# An antibody Fv against an Rrf2 family regulator

The target is an Rrf2 family transcriptional regulator from Spirochaetales.

Target sequence: MFTVTAKGIYGLSAMVELARYYDQGSRQIKDIAEAHSIPQHYLEQILVALKKAGLVESFRGAQGGYALAKKPSQIMLIDILTQLEGKLEVIPEQRKGNELSFFWEELEYEIRRYLNRSLEDLLMAHEESKNQVFYSI

Starting Fv: VH: EVQLVESGGGLVQPGGSLRLSCAASGFIADYIIMHWVRQAPGKGLEWVASIIMKFQKTYYADSVKGRFTISADTSKNTAYLQMNSLRAEDTAVYYCARTDYTKETWIDGFQYWGQGTLVTVSS VL: DIQMTQSPSSLSASVGDRVTITCRASQSVLSTLAWYQQKPGKAPKLLIYSASNLYSGVPSRFSGSRSGTDFTLTISSLQPEDFATYYCQQNYLYPFTFGQGTKVEIK

Computed backbone of the complex, before any changes:
Amino acid sequence: MFTVTAKGIYGLSAMVELARYYDQGSRQIKDIAEAHSIPQHYLEQILVALKKAGLVESFRGAQGGYALAKKPSQIMLIDILTQLEGKLEVIPEQRKGNELSFFWEELEYEIRRYLNRSLEDLLMAHEESKNQVFYSI
Amino acid sequence: EVQLVESGGGLVQPGGSLRLSCAASGFIADYIIMHWVRQAPGKGLEWVASIIMKFQKTYYADSVKGRFTISADTSKNTAYLQMNSLRAEDTAVYYCARTDYTKETWIDGFQYWGQGTLVTVSS
Amino acid sequence: DIQMTQSPSSLSASVGDRVTITCRASQSVLSTLAWYQQKPGKAPKLLIYSASNLYSGVPSRFSGSRSGTDFTLTISSLQPEDFATYYCQQNYLYPFTFGQGTKVEIK
């Protein structure tokens, strides 16, 4: 069943935070948690899952923390959500084959297509929403 | 590797009909979208039609809507372009192109192209 | 319909030059833009997808970038085999649309 839980919401927020600082070194978990009001112990579990998936890297020491493993333009939202929420299915497999299965399968395709946007696209949209800006120069 | 082979091009009079075929081979993807793209002599590329194979969902350029029909036989992995009421401005090389998505790889773009088939509409 | 305005329509350059081709969308297409290379008598080839991602097998001298609705294809050091016509294409919304093309010629 396609559902975005707190894990997916917090995980996506954490990934946006890491994308914002991509070329500025790693981010400490406490700073990520504070920036997006995520319970730190839960964020630790989420980041471990994202690291296991190859989406983030961890670093030790005084400059320790987390960073993206790839450019934000190379990380797709569907990949993040799939790792955190599992397979994104609109209709359960055991209910496929009914008369309207084509409708639900097409909806699933469109949701996957929508989520095939980069983390950079989401970051840029977020930055734009904060700054309704008219530049005269 | 996916390979696309077009056939069915030729010379036809205005008002005539022609059916193009595009046979595809290679790996199976979770979603396959077949496209037709044309290029008039000395001109740029123009998208003509697409079909999402799994859903048989079709889309057309305004310039061909109502005259051209894209279809597909998923069992043969083949797409067709039925062209009716042909006009001189339909004269072009017609390319078949393909977009593959998998659950793991979602590359937006026309990844695979045939070598094209020439359609000439002339009296 | 989303119009793609490509510039320049042609350019002349020498081997080794940095070449830049631009493409502007009439409305937002996010990063859902591709670049193609077409040599005379040949089918187009995909170079760049999602504005900036290099397609498999494409030389690293090709790169793409996005600034809002403005997209750029860059060839960092032009090679003899790069003489071709280049097209941008939005594949965000149907109908999909191509730019009019940029012919790159040797000087």

All structures and outcomes here come from comparing computed models of the complex, not from measurements.

## CDR-L2 beside target Ser73

The first design changes L:serine 52 to aspartate and is expected to be a stronger binder. (H: and L: mark the heavy and light chains, each numbered sequentially; unprefixed residues are the target's.) The serine only grazes Ser73, whereas the aspartate hydrogen bonds to it. That bond probably accounts for the gain, although H:Trp106 loses a backbone hydrogen bond to Asn116. This design becomes the template, the running best on which further swaps are made.

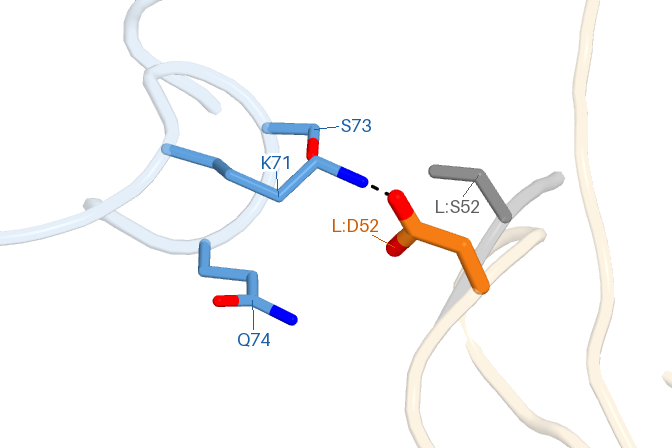
L:serine 52 to aspartate near Lys71, Ser73 and Gln74, with the old side chain gray, the new one orange and target residues blue. Throughout, dashed lines are the polar contacts of just the one model drawn; the discussion ignores those that don't recur across predictions.

## The helix bearing Tyr109, Arg112 and Arg113

Combining H:isoleucine 52 to threonine, H:lysine 103 to aspartate and L:tyrosine 92 to isoleucine gives a large predicted loss. In the template, H:Ile52 rests against Tyr109, and L:Tyr92 makes a backbone hydrogen bond to Arg113. H:Lys103 lies near the like charges of Lys96 and Arg112, but forms a salt bridge with Glu108. An aspartate might repel that glutamate, but the variant cannot be placed reliably, and no single swap can be blamed.

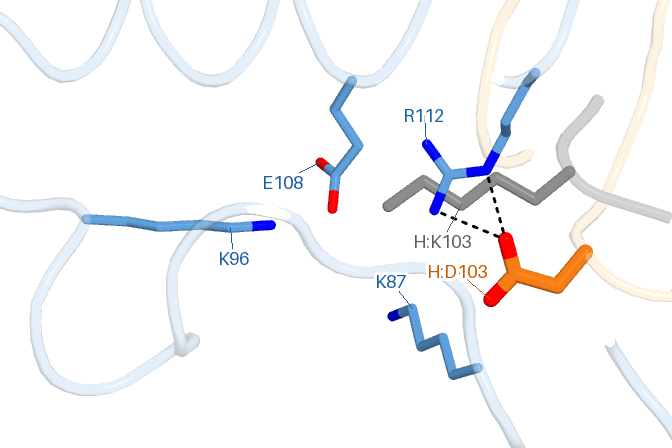
H:lysine 103 to aspartate among Lys87, Lys96, Glu108 and Arg112.

With H:tyrosine 31 to phenylalanine alone, computed binding goes down sharply. The tyrosine lies against Tyr109, and phenylalanine keeps the ring, yet the modelled complex becomes uncertain. The missing hydroxyl may matter, but the contacts do not show why.

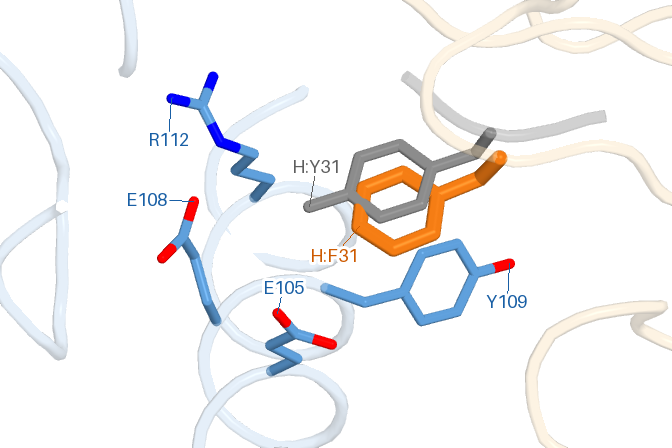
H:tyrosine 31 to phenylalanine beside Glu105, Glu108, Tyr109 and Arg112.

A design with H:tyrosine 31 to asparagine, H:tyrosine 101 to arginine and L:tyrosine 92 to aspartate is expected to be a much weaker binder. It removes rings that press on Tyr109 and alters a residue bonded to Arg113. Uncovering Tyr109 is a plausible cause, though there is no dependable structure to confirm it.

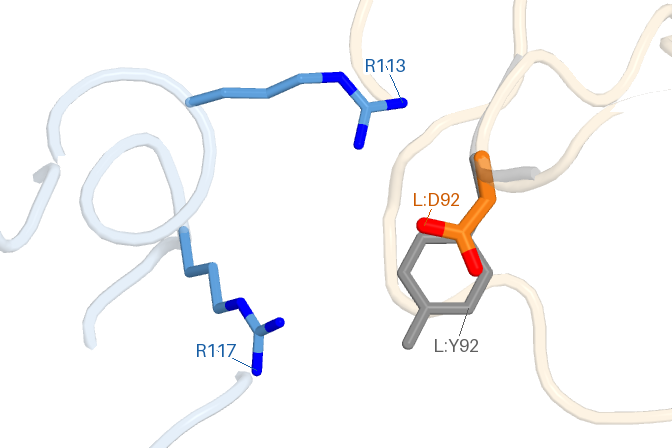
L:tyrosine 92 to aspartate near Arg113 and Arg117, overlaid on the template's pose.

Swapping H:phenylalanine 55 to histidine, H:lysine 103 to tryptophan and L:tyrosine 92 to glutamate is predicted to diminish binding greatly. H:Phe55 spans Glu105, Glu106 and Tyr109 in the template, and histidine offers less nonpolar surface. Tryptophan, meanwhile, cannot replace the lysine's salt bridge. Either could contribute, but the binding mode is unresolved, and the template stays as it is.

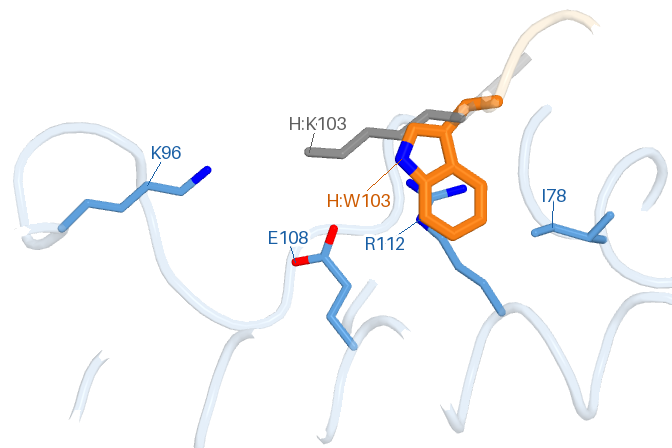
H:lysine 103 to tryptophan near Lys96, Glu108 and Arg112, overlaid on the template's pose.

## CDR-L2 beside target Gln74

Changing L:asparagine 53 to histidine brings a large predicted gain. The asparagine merely brushes Ser73 and Gln74, while the histidine ring settles against Gln74. Neighbouring L:Asp52 adds side-chain and backbone hydrogen bonds to Gln74, and the charge of H:Lys103 no longer crowds Arg112. The ring seems to help seat the loop, and the swap joins the template.

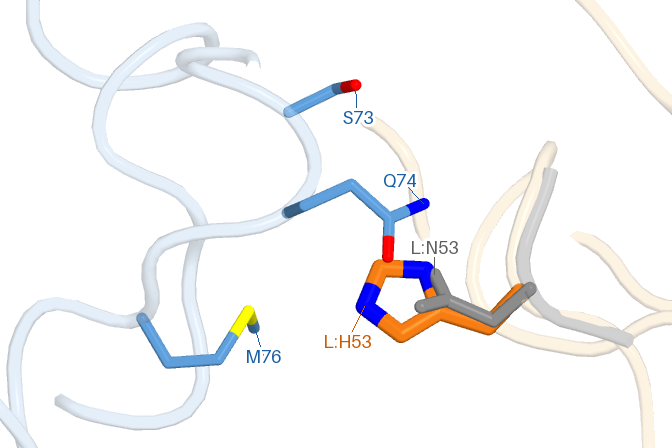
L:asparagine 53 to histidine beside Ser73, Gln74 and Met76.

## The heavy-chain loops along the helix

The swap of H:tryptophan 106 to leucine, in CDR-H3, is expected to reduce affinity. Tryptophan stretches across Tyr109, Arg112, Arg113 and Asn116. Leucine keeps only Asn116 from that set, adding a backbone hydrogen bond there and a contact with Ile78. The branched side chain appears too short for this patch, and it is not kept.

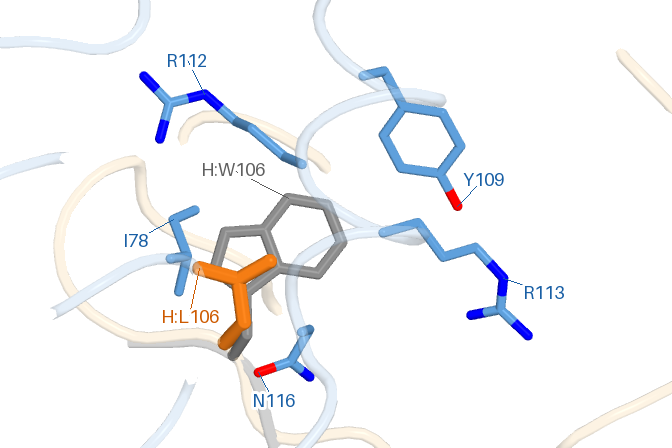
H:tryptophan 106 to leucine with Ile78, Tyr109, Arg112, Arg113 and Asn116.

With H:tryptophan 106 to methionine, computed binding is essentially unchanged. Methionine covers the same residues as tryptophan and makes a backbone hydrogen bond to Asn116. Arg113 trades its bond to L:Tyr92 for a hydrogen bond with H:Tyr101 and a salt bridge with H:Asp108. Reach therefore seems more important than aromaticity here. The template retains tryptophan.

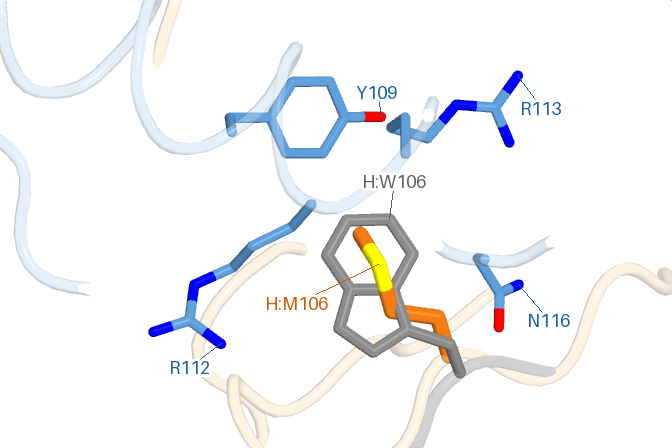
H:tryptophan 106 to methionine against Tyr109, Arg112, Arg113 and Asn116.

In CDR-H2, H:lysine 57 to glutamine produces a predicted loss. Lysine pairs with Glu106, whereas neutral glutamine finds no lasting partner, and H:Lys103 again approaches the like charge of Arg112. This acidic stretch probably rewards the positive charge, so the lysine stays.

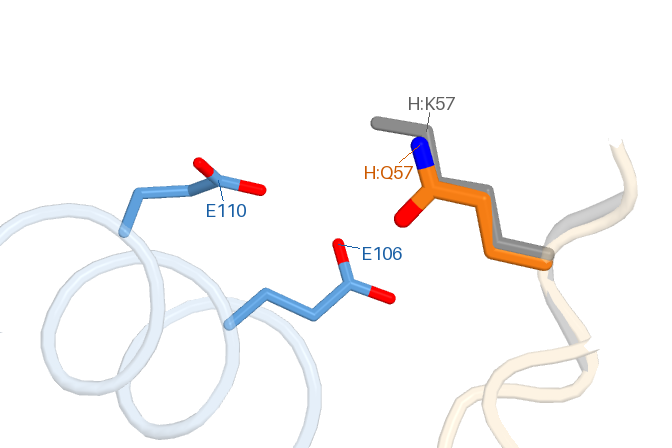
H:lysine 57 to glutamine near Glu106 and Glu110.

## CDR-L1 and the stretch from Asn116 to Asp121

Together, H:phenylalanine 55 to tyrosine, L:leucine 30 to isoleucine and L:serine 31 to lysine are expected to reduce affinity severely. In the template, L:Leu30 leans on Arg117, and L:Ser31 holds Asp121 through both backbone and side chain. Lysine may be too long for that arrangement despite its complementary charge, or the added hydroxyl may crowd the helix. Without a trustworthy pose the cause remains open, and the design is dropped.

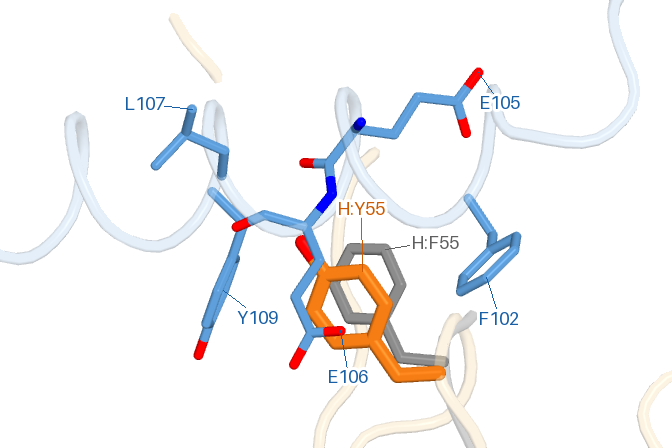
H:phenylalanine 55 to tyrosine near Phe102, Glu105, Glu106 and Tyr109, overlaid on the template's pose.

Together, H:aspartate 108 to glutamate, L:leucine 30 to isoleucine and L:threonine 32 to tryptophan are predicted to boost binding. The longer acid keeps the hydrogen bond to Asn116 and forms a salt bridge with Arg113. Isoleucine still leans on Arg117. Where threonine has no consistent contact, tryptophan lies against Arg113 and Asn116 and hydrogen bonds to the latter's backbone.

Elsewhere, H:Tyr101 bonds to Arg113 and H:Trp106 to Asn116, while L:Tyr92 releases Arg113. H:Lys103 loses its salt bridge and nears Lys87. Fuller engagement of Arg113 and Asn116 likely outweighs these costs, though no swap is isolated. All three enter the template.

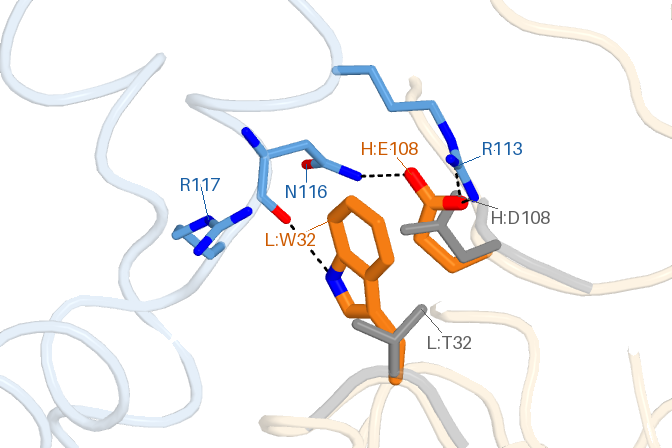
H:aspartate 108 to glutamate and L:threonine 32 to tryptophan around Arg113, Asn116 and Arg117.

## Around target Glu105 and Tyr109

With H:tyrosine 31 to tryptophan, H:tryptophan 106 to methionine and L:phenylalanine 96 to leucine, computed binding goes up. H:Trp31 keeps the Tyr109 contact, extends to Arg112 and hydrogen bonds to Glu105. Methionine preserves its predecessor's contacts, leucine gives up a marginal touch on Arg113, and H:Lys103 leaves Lys87 to rejoin Glu108. Tryptophan, like tyrosine and unlike phenylalanine, combines a ring with a hydrogen bond donor, which may suit H:31. Credit belongs to the set, which is carried forward.

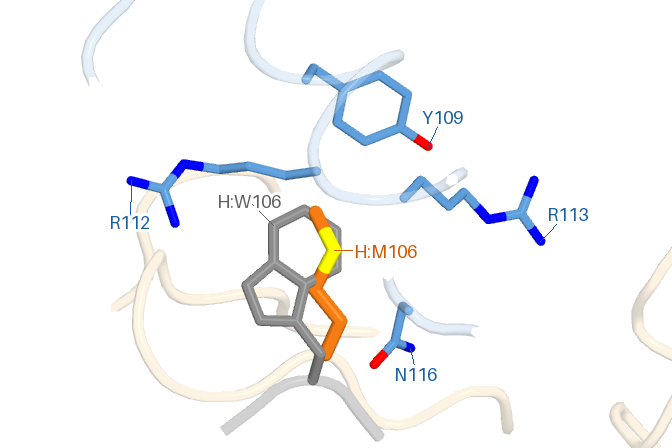
H:tryptophan 106 to methionine beside Tyr109, Arg112, Arg113 and Asn116.

Changing H:lysine 54 to tyrosine leaves predicted affinity about level. Tyrosine still rests on Glu105 but cannot keep the salt bridge. New bridges from H:Lys103 to Glu105 and from H:Lys57 to Glu110 may compensate. The template keeps its lysine.

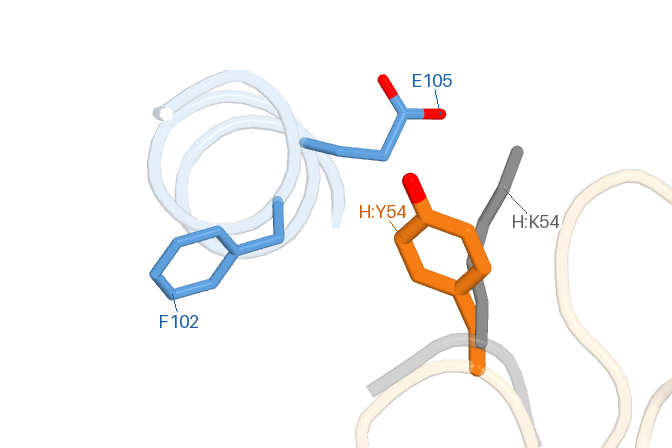
H:lysine 54 to tyrosine near Phe102 and Glu105.

A design with H:phenylalanine 55 to valine, H:tyrosine 101 to isoleucine and H:glutamate 108 to aspartate is expected to be a far weaker binder. Valine picks up Phe102 but leaves Tyr109, as does H:Met106. Isoleucine keeps Tyr109 but loses Arg113, and the shorter acid forfeits its salt bridge and scarcely reaches Asn116. New contacts, including H:Ile33 on Tyr109 and L:Tyr92 with Arg113, apparently cannot offset the looser grip on the helix. These swaps are discarded.

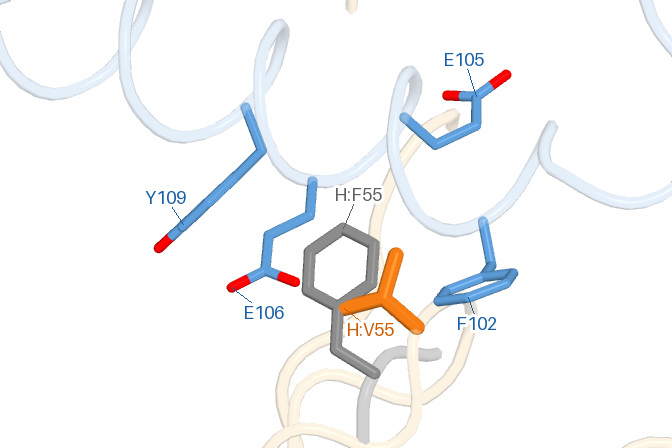
H:phenylalanine 55 to valine among Phe102, Glu105, Glu106 and Tyr109.

## The whole interface

The best design carries H:Trp31, H:Met106, H:Glu108, L:Ile30, L:Trp32, L:Asp52, L:His53 and L:Leu96. Its interface is confidently modelled, and it is expected to be a much stronger binder than the starting Fv.

Final Fv: VH: EVQLVESGGGLVQPGGSLRLSCAASGFIADWIIMHWVRQAPGKGLEWVASIIMKFQKTYYADSVKGRFTISADTSKNTAYLQMNSLRAEDTAVYYCARTDYTKETMIEGFQYWGQGTLVTVSS VL: DIQMTQSPSSLSASVGDRVTITCRASQSVISWLAWYQQKPGKAPKLLIYSADHLYSGVPSRFSGSRSGTDFTLTISSLQPEDFATYYCQQNYLYPLTFGQGTKVEIK

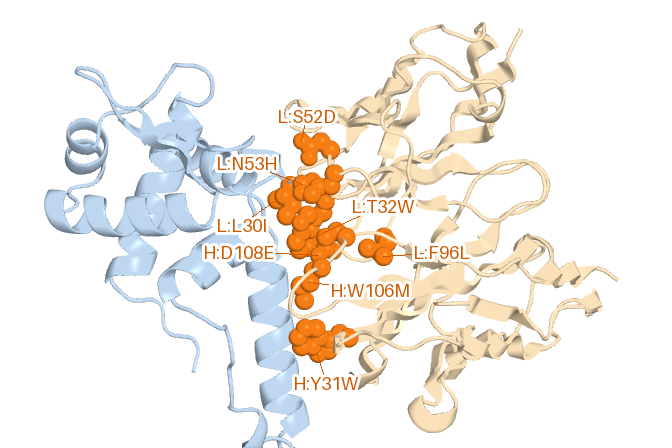
The final complex, with the target pale blue, the binder pale orange and side chains that differ from the start as orange spheres.

The predictions favor broad coverage of the helix from Tyr109 to Asn116. That means tryptophan or tyrosine at H:31 and a long side chain, methionine or tryptophan, at H:106. They also favor keeping H:Ile52, H:Phe55 and H:Tyr101 around Tyr109, with H:Glu108 and L:Trp32 on Arg113 and Asn116, although that evidence comes from combined swaps.

At the edges, the models prefer a positive H:Lys57 opposite Glu106, and L:Asp52 and L:His53 against Ser73 and Gln74. Small, polar L:Ser31 and basic L:Arg66 meet Asp121 and seem worth preserving. The predictions argue against phenylalanine at H:31, leucine at H:106, neutralizing H:Lys57, and stripping several aromatic or charged contacts from the helix at once.